# Fitting a nanobody to an arginine-rich site

How does a binder cover a surface where flexible, positively charged arginines surround a patch of methionine, phenylalanine and aliphatic side chains? Arginine is costly to remove from water, yet the nonpolar patch is hard to reach without meeting it. This is the problem posed by a DUF2384 domain-containing protein from Rhodoferax sp.

Target sequence: MHSSCQQAPDRARDHQFIAMLDAYRSSGGLARAQEILAMFKRCGGPGVSALARWVVSRELICFEWQAQTWLPVFQFNRRDLTPDLRLRPVFAELTQIYDSWEVATWFSLPNPWLAQRAPVDTLRRDHDAVLEAARAERFALSG

Starting nanobody: QVQLVESGGGLVQPGRSLRLSCAASGYDISFYIMAWYRQAPGKQRELVASIAADGDAEYADSVKGRFTISRDNGKNTVYLQMNSLKPEDTAVYYCNVSFGDYWGQGTQVTVSS

All structures and effects described here come from computation, and none from experiment. Residues are numbered sequentially along each chain, without an antibody numbering scheme, and belong to the nanobody unless marked as the target's. Each design is compared with its parent sequence, the best one so far.

## 1. What does A53->V do in CDR2?

A53->V is predicted to stabilize the complex. Valine rests against target S26 as alanine does, perhaps filling the space better. Nearby D54 gains a salt bridge to target R125, while F31 loses its backbone hydrogen bond to target S26, and I33 and S98 leave target G28. V53 is carried forward.

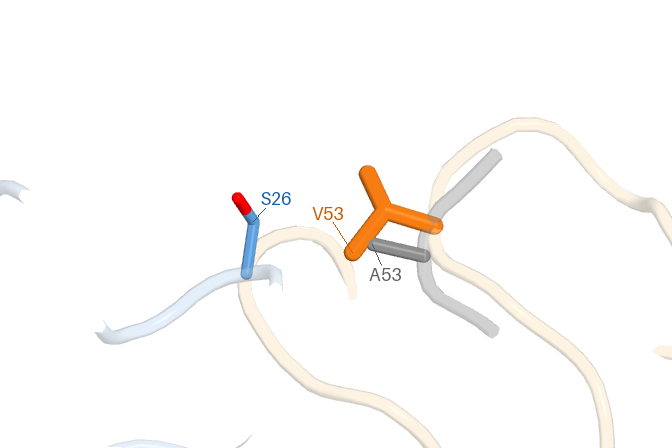
A53->V beside target S26, with the old side chain in gray, the new in orange and the target in blue. Dashes in these pictures mark polar contacts in a single prediction; the text counts only contacts that most of the models share.

## 2. How does the aromatic exchange Y32->F/F99->W fare?

With Y32->F/F99->W, predicted binding is much weaker. In the parent sequence, Y32 of CDR1 lies against target R25, and F99 of CDR3 sits among target I36, M39, V73 and L81. The variant cannot be placed reliably, and the effects of a missing hydroxyl and a larger ring cannot be separated here.

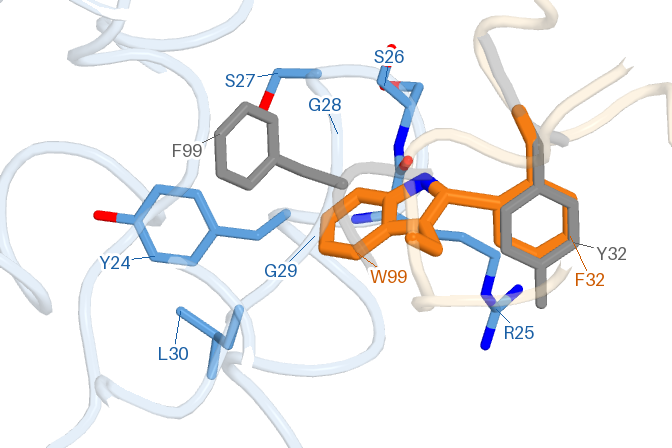
Y32->F/F99->W overlaid on the parent pose, with target residues Y24 through L30.

## 3. Does G100->S matter in CDR3?

G100->S leaves predicted affinity about the same. Glycine has no consistent target contact, and serine only grazes target M39. Neighboring D101 picks up a contact with target A38, but the parent sequence is kept.

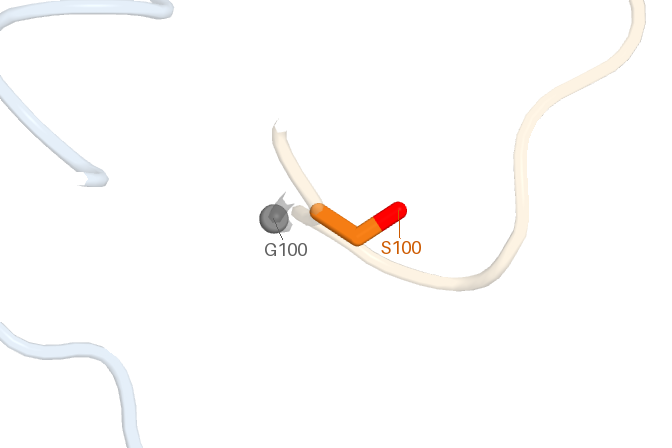
G100->S, with no target residue near enough to be drawn.

## 4. What follows from Y59->Q?

Y59->Q comes out far behind in the prediction. This CDR2 tyrosine only brushes target R79, too little to explain why the variant has no reliable binding pose. The ring may support the nanobody's own structure.

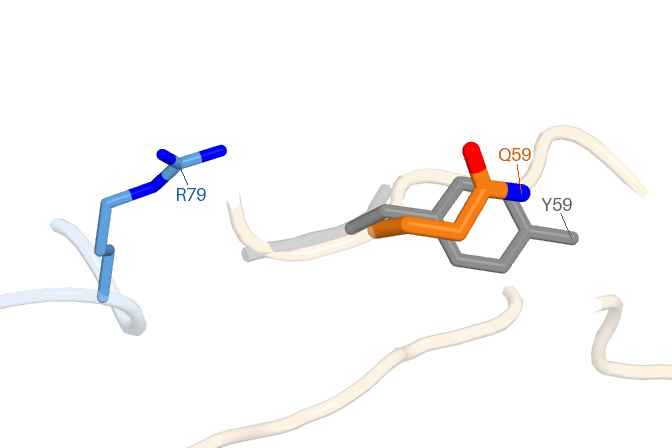
Y59->Q overlaid on the parent pose near target R79.

## 5. What does Y32->F do alone?

Y32->F makes the nanobody much less likely to bind, by the model. Tyrosine leans on target R25, whereas the phenylalanine variant finds no dependable placement, suggesting a role for the hydroxyl. This substitution could account for design 2, leaving the effect of F99->W unknown.

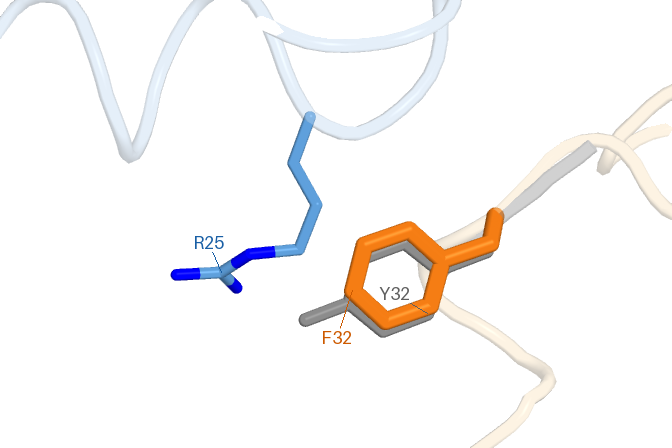
Y32->F overlaid on the parent pose beside target R25.

## 6. What happens when I33->E adds a charge to CDR1?

Predicted affinity decreases with I33->E. Isoleucine fits against target S26, S27 and R78. Glutamate trades that packing for a salt bridge to target R78, and framework L47 loses touch with target R79. The charge pair apparently does not repay the lost fit and the cost of desolvating a carboxylate.

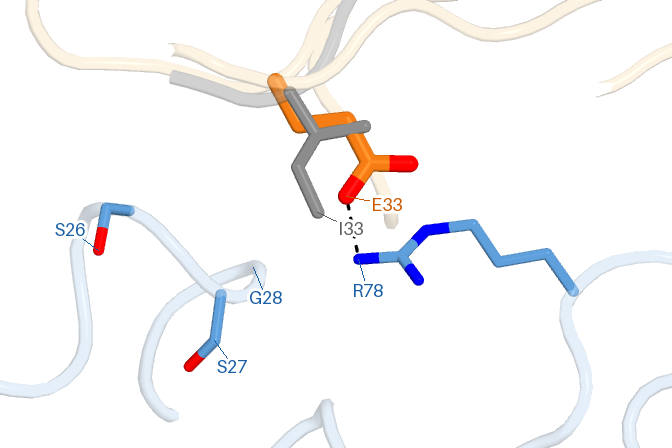
I33->E with target S26, S27, G28 and R78.

## 7. How does the base of CDR3 respond to N96->H?

N96->H is predicted to destabilize the complex greatly. N96 has no steady partner on the target, so its contacts do not explain why the variant lacks a reliable pose. The larger ring might disturb the loop.

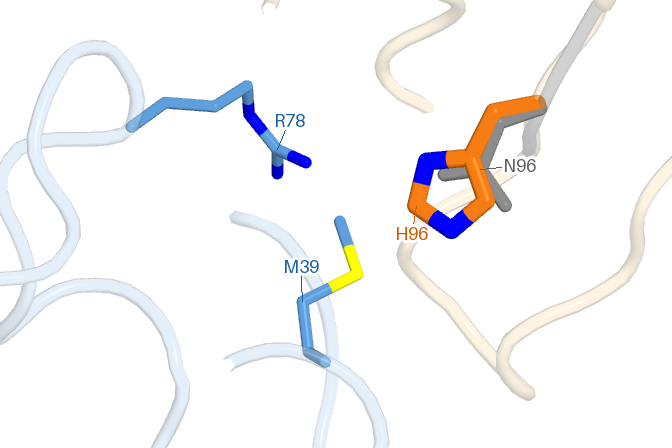
N96->H overlaid on the parent pose with target M39 and R78.

## 8. What do two glutamines, S50->Q/D54->Q, do to CDR2?

Predicted affinity decreases sharply with S50->Q/D54->Q. In the parent sequence, S50 just reaches target R78, and D54 forms salt bridges with target R124 and R125. No trustworthy pose emerges for the variant. Lost charge at 54 and added bulk at 50 are both plausible causes.

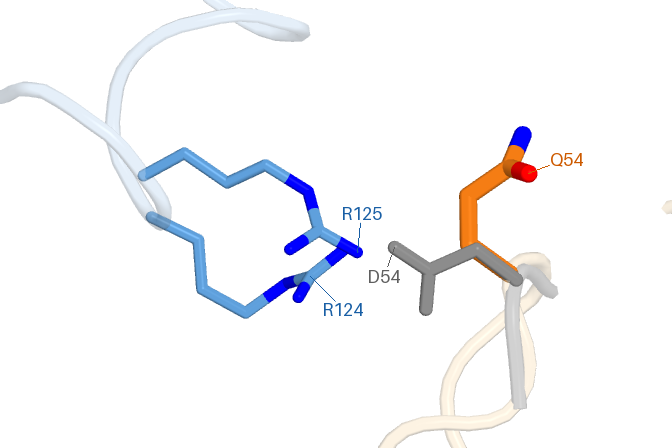
D54->Q overlaid on the parent pose near target R124 and R125.

## 9. How does the acidic pair F31->D/F99->E fare?

F31->D/F99->E is far less likely to bind, by the model, and its placement is uncertain. It removes one ring from target R25 and another from the nonpolar patch of target I36, M39, V73 and L81. Burying glutamate in that patch is probably costly, though neither substitution is tested alone.

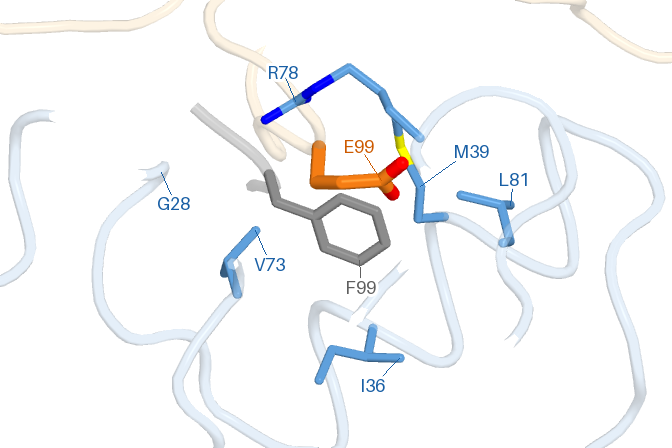
F99->E overlaid on the parent pose among target G28, I36, M39, V73, R78 and L81.

## 10. What is the effect of F31->Y/A52->G?

Predicted binding is much weaker with F31->Y/A52->G. In the parent sequence, F31 contacts target R25, and A52 skims target R124. The variant has no dependable pose. Glycine might loosen CDR2, but this design cannot assign the loss to either substitution.

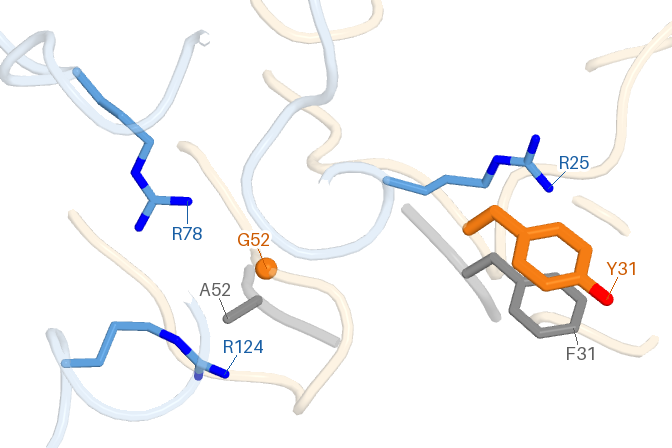
F31->Y/A52->G with target R25, R78 and R124.

## 11. What is the effect of F31->Y/G100->T?

Predicted binding is much stronger with F31->Y/G100->T. Tyrosine keeps the ring contact with target R25, and threonine lightly touches target E35 and M39. Elsewhere, S50 and D56 gain hydrogen bonds to target R78, the latter involving backbone, and I33 shifts from target S27 to G28. Y32 releases target R25, and Q44 releases target C43.

The gain may come from the nanobody settling differently around target R78. Neither substitution earns sole credit, although tolerance of Y31 here casts suspicion on A52->G in design 10. Both Y31 and T100 join V53 in the parent sequence.

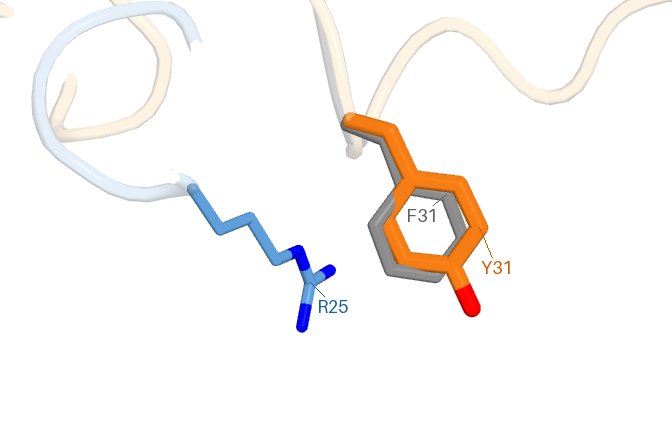
F31->Y beside target R25, with the earlier binder overlaid on the new pose.

## 12. What does I33->L/I51->W change?

I33->L/I51->W comes out far behind in the prediction. Leucine keeps the contacts with target G28 and R78, and position 51 goes from grazing that arginine to a backbone hydrogen bond with it. However, S50 and D56 lose their hydrogen bonds to target R78, and D56 leaves target R124. Tryptophan's bulk may distort CDR2, but leucine could contribute too.

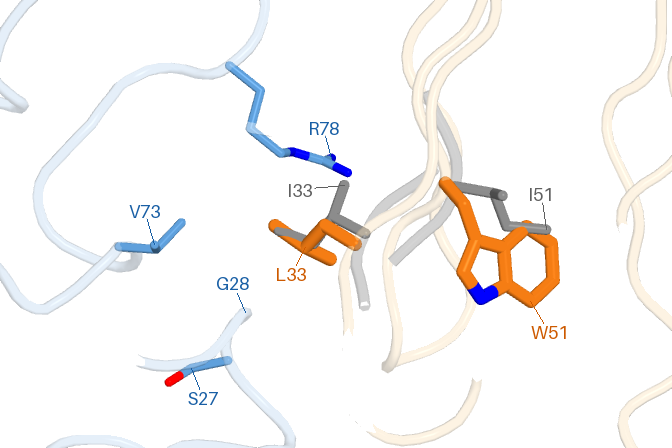
I33->L/I51->W with target S27, G28, V73 and R78.

## 13. What happens when T100->S removes a methyl group?

T100->S is predicted to destabilize the complex markedly. Serine still brushes target M39 but no longer reaches target E35. The S50 and D56 hydrogen bonds to target R78 disappear, as does the E58 contact with target R79. New links from R45 to target R42 and from D56 to target R124 do not compensate. Threonine's branch may help shape CDR3 and so position the whole nanobody.

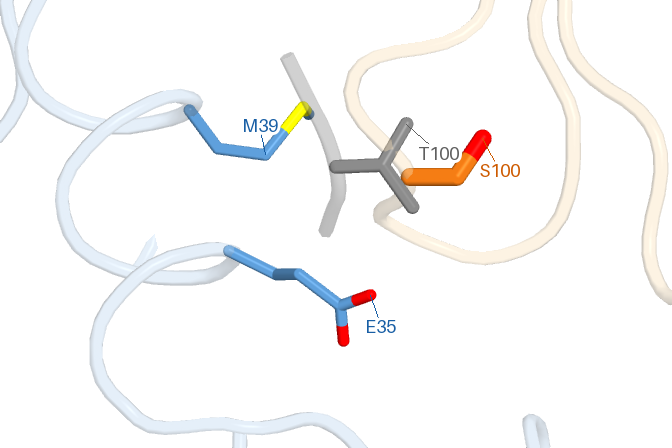
T100->S near target E35 and M39.

## 14. How does CDR2 respond to D56->W?

Predicted affinity decreases steeply with D56->W. Tryptophan maintains contact with target R124 but gives up aspartate's salt bridge and backbone hydrogen bond to target R78. E58 also parts from target R79, and F99 from target F40. A small acid seems better suited to this spot between arginines.

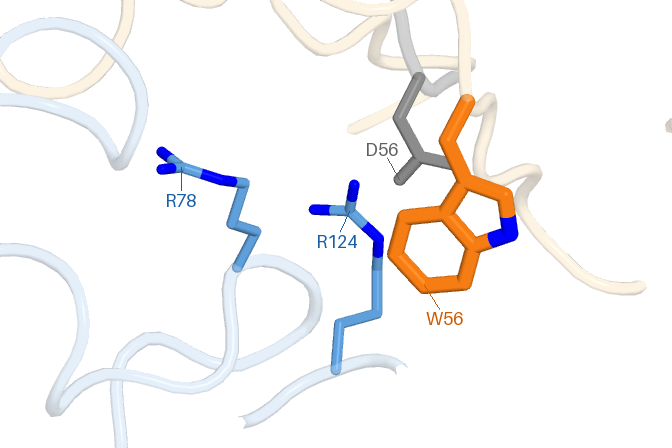
D56->W with target R78 and R124.

## 15. What does a longer side chain, T100->M, do?

T100->M makes predicted binding much weaker. Despite its length, methionine only grazes target M39 and drops the light contact with target E35. D56 loses both its hydrogen bond and its salt bridge to target R78, while Y32, I33 and Q44 regain contacts they had before design 11. The nanobody appears to slip toward its earlier position.

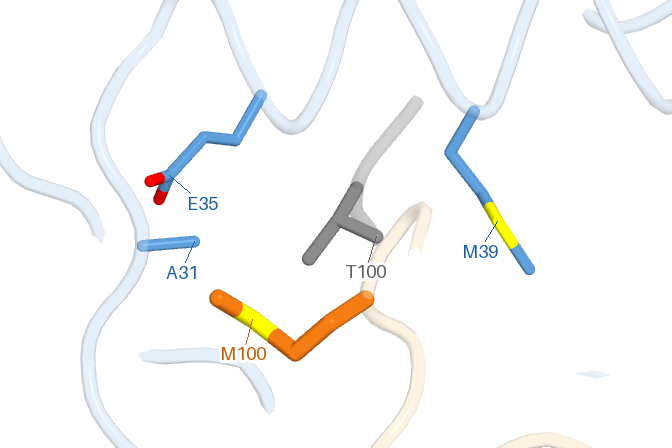
T100->M near target A31, E35 and M39.

## 16. What does a longer side chain, S98->M, do?

Predicted affinity increases with S98->M. Serine has no consistent contact, whereas methionine reaches from CDR3 to target M39 and R78. N96 also meets target M39, although D101 loses a backbone hydrogen bond to target E35. The flexible, nonpolar chain probably fills space that serine leaves open. M98 is carried forward.

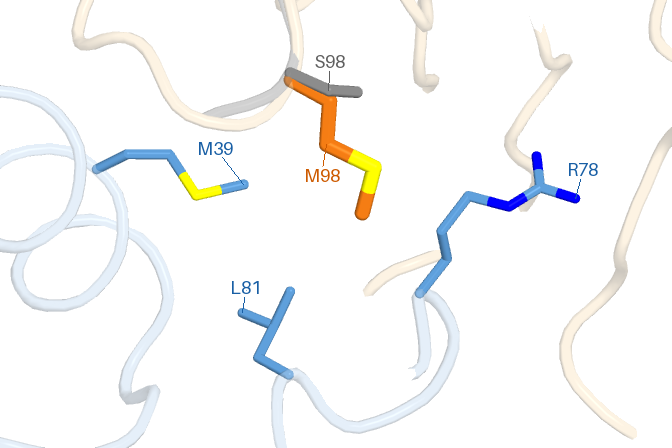
S98->M with target M39, R78 and L81.

## 17. How does T100->I compare?

T100->I comes out behind in the prediction. Isoleucine keeps the light contacts with target E35 and M39, but N96 and M98 lose target M39, and F99 loses target F40. Together with the serine and methionine results, this suggests that position 100 benefits from threonine's combination of compact size, branching and a hydroxyl.

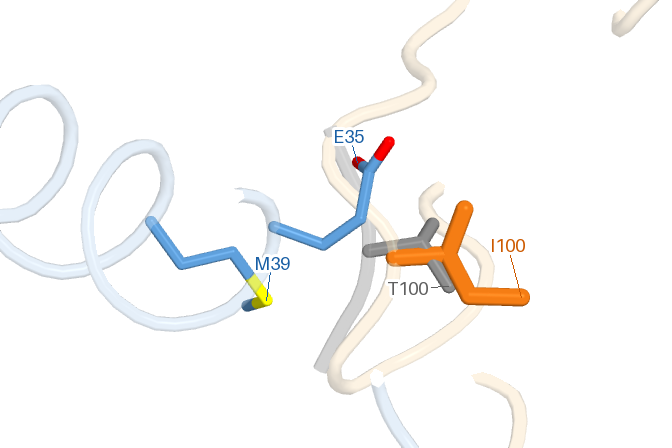
T100->I near target E35 and M39.

## The resulting nanobody

Design 16 is the best overall. It carries F31->Y/A53->V/S98->M/G100->T and comes out far ahead of the starting nanobody in the prediction, with a confidently modelled interface.

Final sequence: QVQLVESGGGLVQPGRSLRLSCAASGYDISYYIMAWYRQAPGKQRELVASIAVDGDAEYADSVKGRFTISRDNGKNTVYLQMNSLKPEDTAVYYCNVMFTDYWGQGTQVTVSS

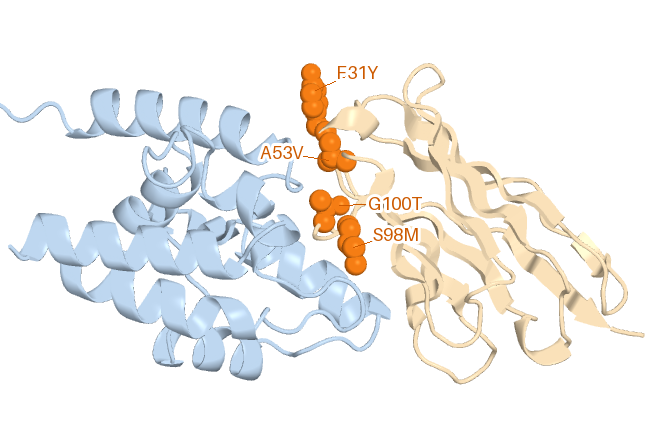
The whole complex, with the target in pale blue, the nanobody in pale orange and the substituted side chains as orange spheres.

## What does this target want from a binder?

The predictions favor polar and acidic partners for the arginines facing CDR2. Target R78 is central, with hydrogen bonds from S50 and D56 and salt bridges from D56 and E58. D54 pairs with target R124, and framework D61 with target R79. In CDR3, D101 pairs with target R42.

They also favor nonpolar side chains over the hydrophobic patch: aromatic F99 against target F40, V73, F76 and L81, with flexible M98 and framework Y37 on target M39. Along the neighboring stretch, Y31 lies against target R25 and hydrogen-bonds to it, V53 meets target S26, and I33 covers target G28.

Some residues with little side-chain contact are worth keeping, notably Y32, Y59, N96 and T100. The predictions argue against an acid at 33, a bulky ring at 56, and substitutions that disrupt the bonding around target R78.